# Substitutions in a minibinder against gamma-crystallin B

Target, gamma-crystallin B: MGKITFYEDRGFQGRCYECSSDCPNLQPYFSRCNSIRVDSGCWMLYERPNYQGHQYFLRRGDYPDYQQWLGFSDSIRSCRLIPQHSGTFRMRIYERDDFRGQMSEITDDCLSLQDRFHLNEIHSLNVLDGCWVLYEMPSYRGRQYLLRPGEYRRYLDWGAMNAKVGSLRRVMDFY

Starting minibinder: MTYAERIQQLEDIMEYFYYVYEYNAEQYKEARRDGKKALARMYKNDAKKFLRRYYELEAKLAVAERKAKKYGPNAFLR

Modelled complex:
Amino acid sequence: MGKITFYEDRGFQGRCYECSSDCPNLQPYFSRCNSIRVDSGCWMLYERPNYQGHQYFLRRGDYPDYQQWLGFSDSIRSCRLIPQHSGTFRMRIYERDDFRGQMSEITDDCLSLQDRFHLNEIHSLNVLDGCWVLYEMPSYRGRQYLLRPGEYRRYLDWGAMNAKVGSLRRVMDFY
Amino acid sequence: MTYAERIQQLEDIMEYFYYVYEYNAEQYKEARRDGKKALARMYKNDAKKFLRRYYELEAKLAVAERKAKKYGPNAFLR
Repeated sequence: MGKITFYEDRGFQGRCYECSSDCPNLQPYFSRCNSIRVDSGCWMLYERPNYQGHQYFLRRGDYPDYQQWLGFSDSIRSCRLIPQHSGTFRMRIYERDDFRGQMSEITDDCLSLQDRFHLNEIHSLNVLDGCWVLYEMPSYRGRQYLLRPGEYRRYLDWGAMNAKVGSLRRVMDFY
Repeated sequence: MTYAERIQQLEDIMEYFYYVYEYNAEQYKEARRDGKKALARMYKNDAKKFLRRYYELEAKLAVAERKAKKYGPNAFLR
């Protein structure tokens, strides 16, 4: 169980709503989200209901305005509690769809796929251990996609519209 | 927070928004050339959103800079 509180106004003011687990539709509880407090767990927030639209990864902390999660609007309409993982993190990335072509195994944060692997695209991937966040740009920037353990045989399987990937980061909670 | 700290915060966020805008604008042009209409629309819309936010923050930066000159950069925000 986690704890995240959404506030309609900046600075943790106004109408608020608390979640302890996944919520596929936040629309009944507030009309805008301008500050967030994460007391426990790591969360993926979604612009639209049913886990659609822009995604924003948040770990424990205070976010007094939406610029703090690097968003461009006050629209948050669903959220997921990301399972916590202790131990090793592991995933494999593949040059082509369906786990074909050249494979690389990743066990730590990757700030730049271009610098480390001379790649800017991934066409399939297999998440073996832990949850990860995939970023379209290097340095954990741009569009974000939550990767839970499992097989992703093409980029549509992680919700992307193309194969571009710049960086990958493990989902880790800090005490 | 001091005005100097607020100015730095605004500059950091603006740098990020402009960088993401430029990336999306470049990707828009590439998707247009490749005939990928839905992808091009996504990048165009994202580029517009980040650029709008950049200009909004630019206005806030100008206000913070004026107040830093008026009250001193080490004064706390009013």

All structures were computer models, and the effects on binding were predicted from them rather than measured.

## p.Ile13Leu

Ile13, on the binder's first helix, lay against target Gln67 and was changed to leucine. The model suggested that p.Ile13Leu left affinity higher than before, and this variant became the incumbent. Leucine met the same glutamine, so the contacts did not explain the gain, though leucine's greater preference for helices may have helped.

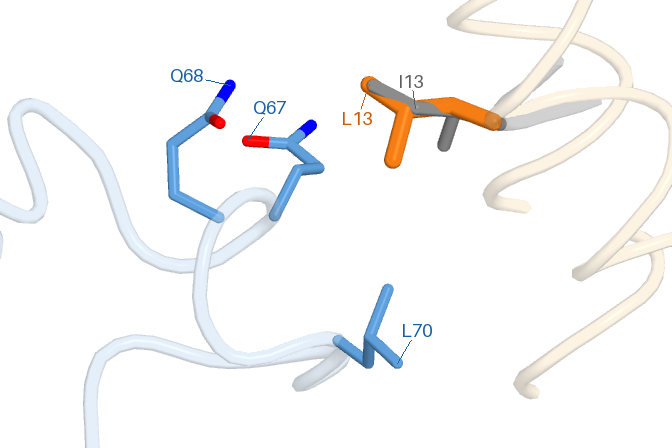
Binder p.Ile13Leu, with the old side chain gray, the new one orange, and target Gln67, Gln68 and Leu70 blue. Dashes in these pictures mark polar contacts in a single prediction; the text follows the consensus of the predictions, so the two can differ.

## p.Leu39Met

Methionine replaced Leu39, which reached from the binder's second helix to target Met161 and Asn162. This variant was predicted to bind worse and was dropped. Methionine kept Asn162 but lost Met161, although binder Gln27 gained a hydrogen bond to target Lys164. Branched leucine probably fitted this loop better than a flexible, linear chain.

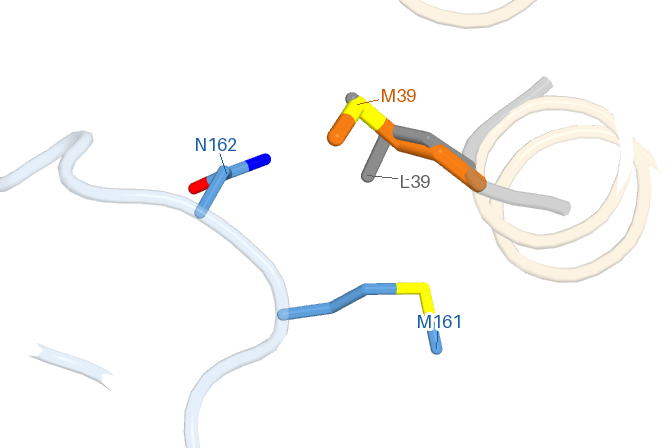
Binder p.Leu39Met beside target Met161 and Asn162.

## p.Tyr43Thr

Binder Tyr43, on the second helix, rested against target Glu136 and hydrogen-bonded to it and to Asn162. With p.Tyr43Thr, the binder was expected to bind far less avidly, and the incumbent stayed. The complex could not be modelled reliably, leaving no new contacts to inspect. Threonine has a hydroxyl too, but presumably lacked the reach and packing surface of the ring.

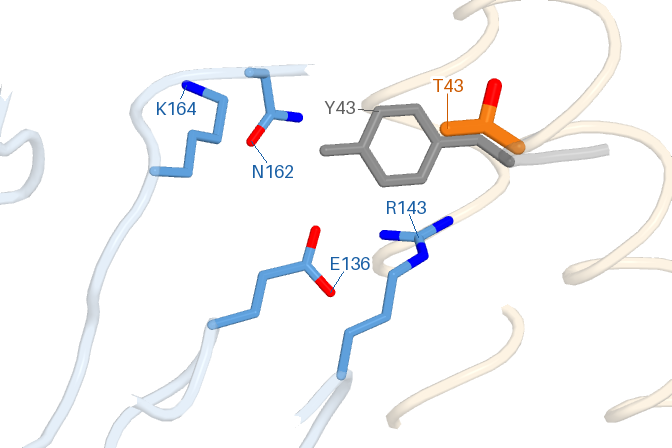
Binder p.Tyr43Thr with target Glu136, Arg143, Asn162 and Lys164.

## p.Lys49Tyr

Farther along that helix, binder Lys49 leaned on target Phe72 and was exchanged for tyrosine. The model put affinity far lower than before, so lysine was retained. No trustworthy binding arrangement emerged, and the cause remained uncertain. A rigid ring may not have fitted where lysine's pliable hydrocarbon stem had lain.

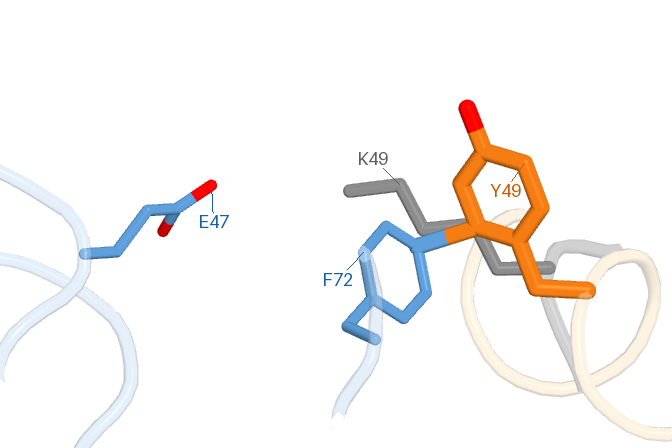
Binder p.Lys49Tyr near target Glu47 and Phe72.

## p.Phe50Ala

The neighbouring binder residue, Phe50, also touched target Phe72 and was cut back to alanine. Here the prediction was better binding, and the substitution joined p.Ile13Leu in the incumbent. Alanine still contacted Phe72, and binder Phe17 now reached it too. Removing a bulky ring may have let the target's ring settle against both helices.

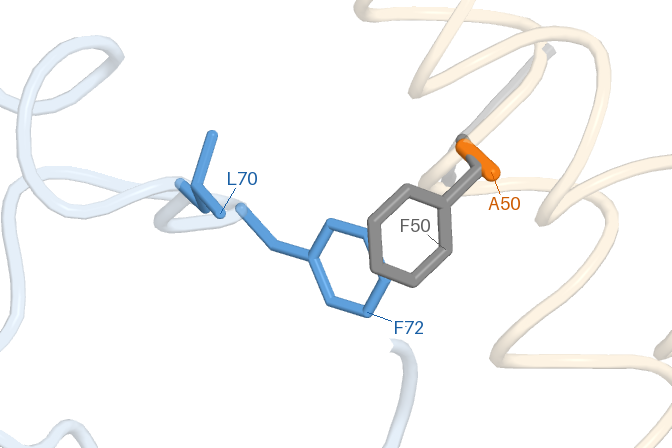
Binder p.Phe50Ala with target Leu70 and Phe72.

## p.Arg53Val

Binder Arg53, on the second helix, lay along target Phe72 and hydrogen-bonded to its backbone. With p.Arg53Val, the modelled binder held the target more avidly, and valine was carried forward.

Valine gave up the hydrogen bond but preserved the packing. Meanwhile, binder Glu56 gained a hydrogen bond to target Tyr66, and binder Lys60 formed a salt bridge with target Asp65 and a hydrogen bond to target Gln67. The compact side chain probably allowed these polar neighbours a closer approach.

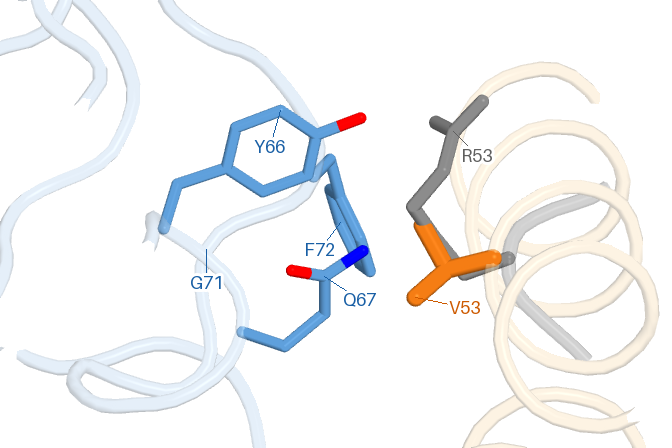
Binder p.Arg53Val among target Tyr66, Gln67, Gly71 and Phe72.

## p.Phe17Ile

Isoleucine replaced Phe17, which extended from the binder's first helix to target Leu70 and Phe72. The model suggested lower affinity, and the incumbent stood. Isoleucine only grazed Phe72, while binder Leu13 and Gln27 lost their packing against target Gln67 and Lys164, respectively. Binder Tyr16 also moved its hydrogen bond from the backbone of target Gly142 to that of Tyr140. The shorter side chain seemed to underfill the site and shift the helix.

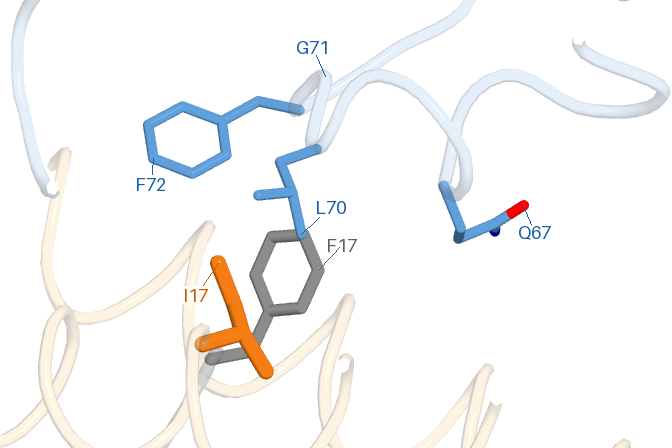
Binder p.Phe17Ile with target Gln67, Leu70, Gly71 and Phe72.

## p.Phe17Trp

The same binder phenylalanine, seated against target Leu70 and Phe72, was next changed to tryptophan. This variant's computed binding was worse, and it was set aside. Tryptophan kept both partners, touched target Gly71 and hydrogen-bonded to target Gln67. Elsewhere, however, binder Gln9 and Tyr16 lost their hydrogen bonds to target Gln68 and Gly142, and binder Tyr19 came off target Arg141. Accommodating the larger ring apparently cost more along the helix than it earned locally.

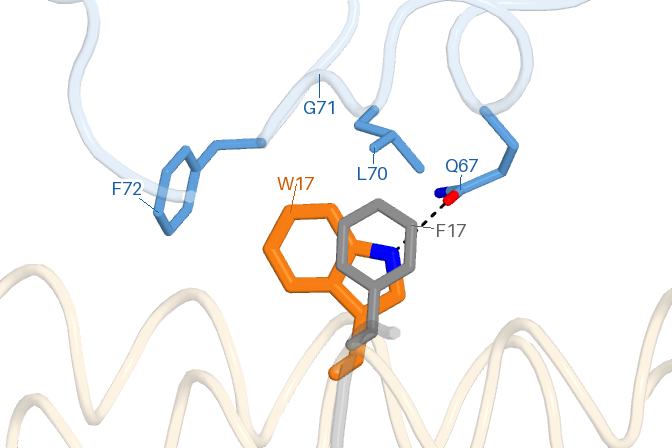
Binder p.Phe17Trp with target Gln67, Leu70, Gly71 and Phe72.

## p.Phe76Glu

Phe76 sat in a loop near the binder's C-terminus and made no lasting contact with the target. With p.Phe76Glu, the binder was expected to bind much as before, and the substitution was not kept. Glutamate also stayed off the target, which probably explained why such different chemistry mattered so little.

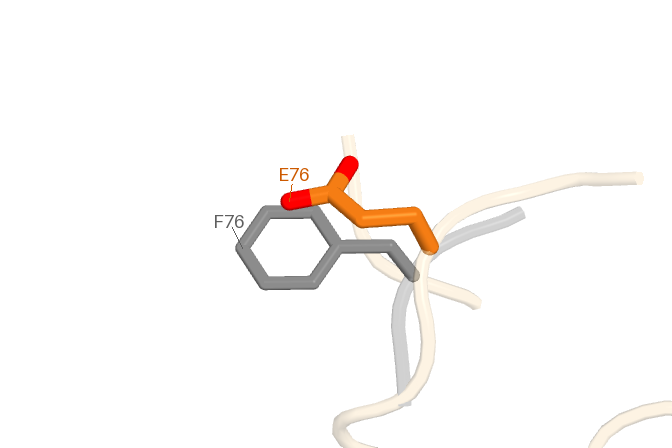
Binder p.Phe76Glu, with no target residue close enough to be drawn.

## p.Gln27Asn

Binder Gln27, on the first helix, rested on target Lys164 and was shortened to asparagine. The model left affinity about where it was, so glutamine stayed. Asparagine scarcely reached the lysine, suggesting that this packing contributed little.

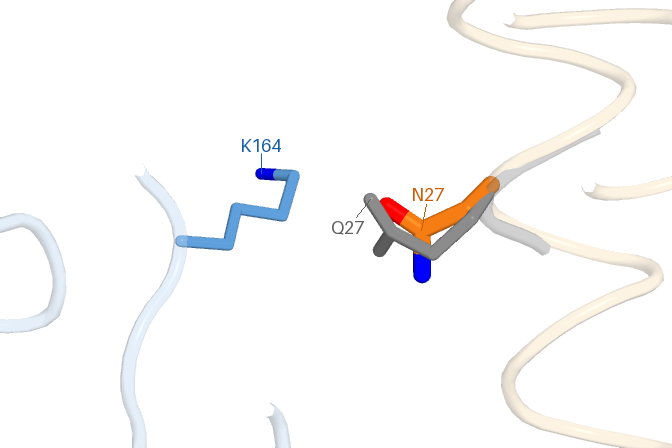
Binder p.Gln27Asn beside target Lys164.

## p.Tyr23Phe

A turn earlier, phenylalanine replaced binder Tyr23, which contacted target Glu136 and Met137 and hydrogen-bonded to the glutamate. Predicted binding came out about the same, and the incumbent was unchanged. The hydrogen bond disappeared, but the ring kept its packing and also met target Lys164. Either the hydroxyl added little or the new contact made up for it.

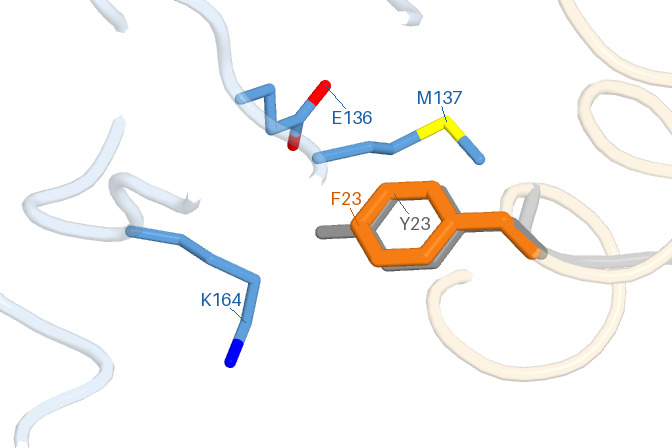
Binder p.Tyr23Phe with target Glu136, Met137 and Lys164.

## p.Met42Trp

Met42, on the binder's second helix, nestled against target Arg143 and Met161. With p.Met42Trp, the modelled binder held on about as avidly as before, and methionine remained. Tryptophan touched the same residues, so there appeared to be room for extra bulk but no reward for it.

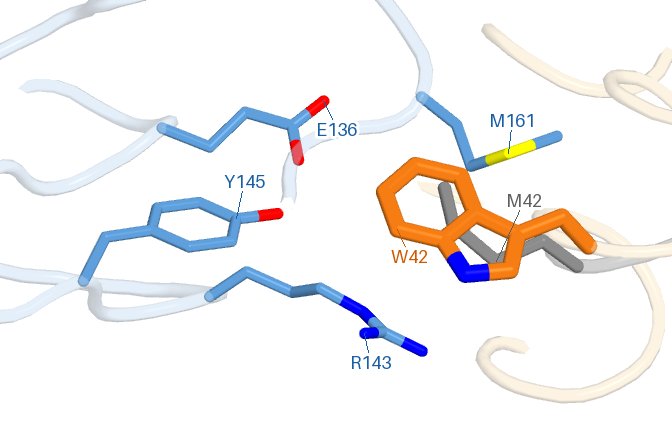
Binder p.Met42Trp among target Glu136, Arg143, Tyr145 and Met161.

## p.Tyr16Phe

Binder Tyr16, on the first helix, lay against target Leu70 and Arg141 and hydrogen-bonded to the backbone of Gly142. The model suggested that p.Tyr16Phe lowered affinity, so tyrosine was kept. Phenylalanine preserved the packing and lost only the hydrogen bond, pointing to the hydroxyl as the useful feature. A backbone group may have offered a steadier partner than the mobile glutamate available to binder Tyr23.

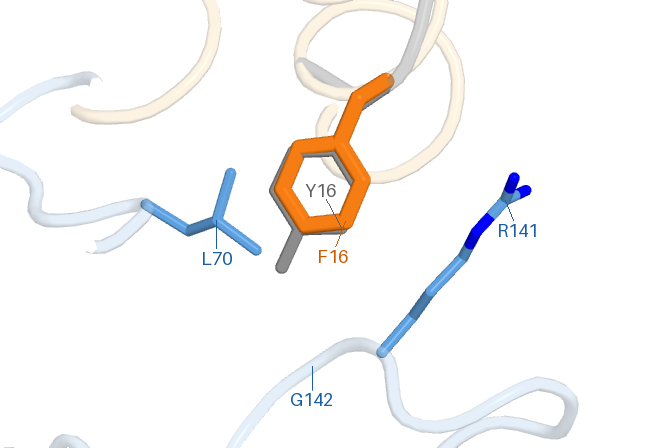
Binder p.Tyr16Phe with target Leu70, Arg141 and Gly142.

## p.Glu56Leu

Leucine replaced binder Glu56, which hydrogen-bonded from the second helix to target Tyr66 and Gln67. For this variant the prediction was roughly unchanged binding, and it was not adopted. Leucine lost those bonds and merely brushed Tyr66. Perhaps the bonds had only just repaid the cost of stripping water from glutamate.

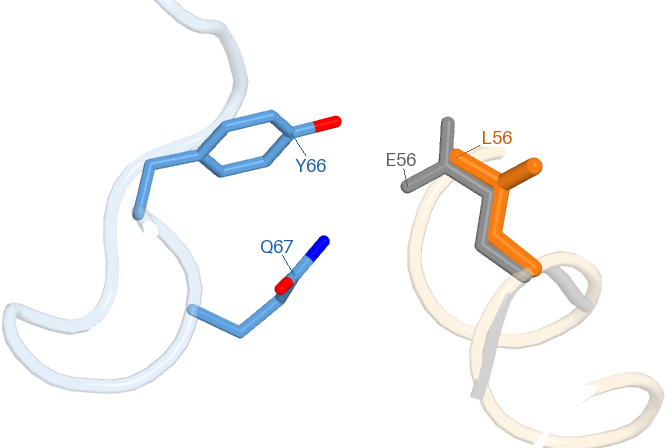
Binder p.Glu56Leu near target Tyr66 and Gln67.

## p.Phe17Tyr

Binder Phe17, still against target Leu70 and Phe72, was given a hydroxyl. With p.Phe17Tyr, the binder was expected to bind about as before, and phenylalanine stayed. Tyrosine retained both partners, touched target Gln67 and hydrogen-bonded to the backbone of target Gly71. Binder Val53 also reached Gln67, while binder Ala50 lost Phe72. Taken with isoleucine and tryptophan, this suggested that the fit of a six-membered aromatic ring mattered more than added hydrogen bonding.

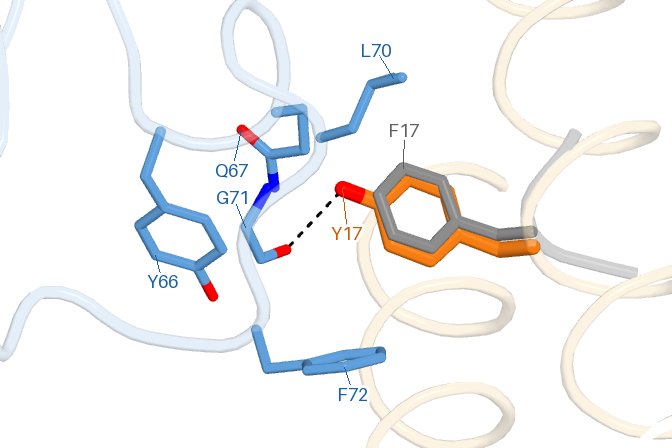
Binder p.Phe17Tyr among target Tyr66, Gln67, Leu70, Gly71 and Phe72.

## p.Met42Glu

Binder Met42, in contact with target Arg143 and Met161, was changed to glutamate. Modelled affinity stayed about level, and the incumbent was retained. Glutamate formed a salt bridge with Arg143 and still touched Met161. Binder Asp46 already paired with that arginine, so another acid may have had little to add.

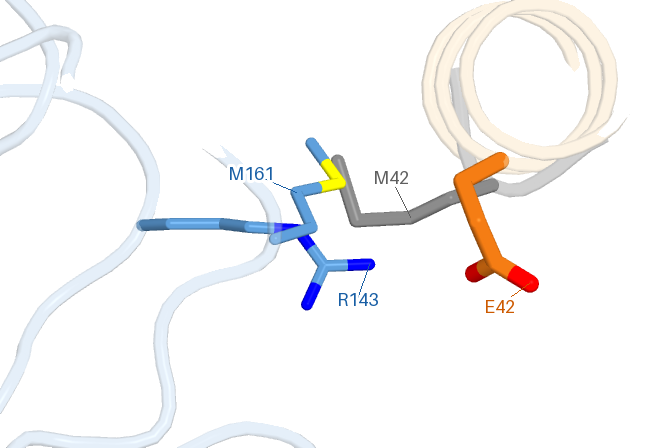
Binder p.Met42Glu beside target Arg143 and Met161.

## p.Ile13Leu + p.Phe50Ala + p.Arg53Val

The best design carried these three substitutions. It was predicted to bind far better than the start, and its interface was modelled with confidence.

Final sequence: MTYAERIQQLEDLMEYFYYVYEYNAEQYKEARRDGKKALARMYKNDAKKALRVYYELEAKLAVAERKAKKYGPNAFLR

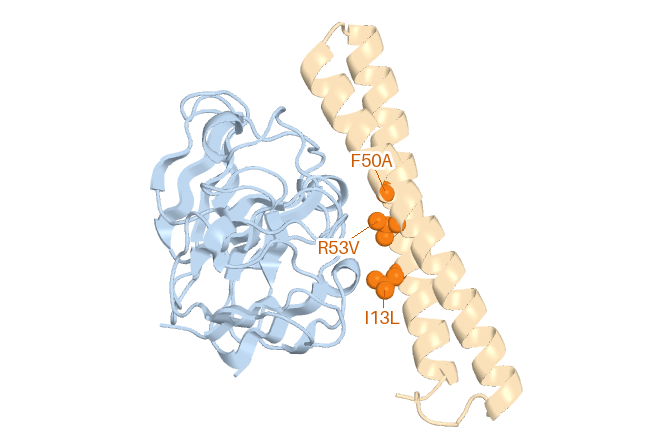
The whole final complex, target pale blue and binder pale orange, with the side chains of p.Ile13Leu + p.Phe50Ala + p.Arg53Val as orange spheres.

Around target Leu70 and Phe72, the predictions favored phenylalanine or tyrosine at binder position 17, with small nonpolar residues nearby: alanine at 50 and valine at 53. They also favored leucine at 13 against target Gln67 and at 39 against target Met161. Binder Tyr16 and Tyr43 appeared to be the polar anchors, the former reaching the backbone of target Gly142 and the latter target Glu136 and Asn162. Binder Asp46 engaged target His54 and Arg143, but its importance was never tested.

The predictions argued most strongly against threonine at binder position 43 and tyrosine in place of the flexible Lys49. They also disfavored removing the hydroxyl at 16, placing isoleucine or tryptophan at 17, and using methionine at 39. Binder positions 23, 27, 42, 56 and 76 tolerated the substitutions tried. Overall, predicted binding seemed to depend more on side chains sized to seat both helices than on extra bulk or an added polar contact alone.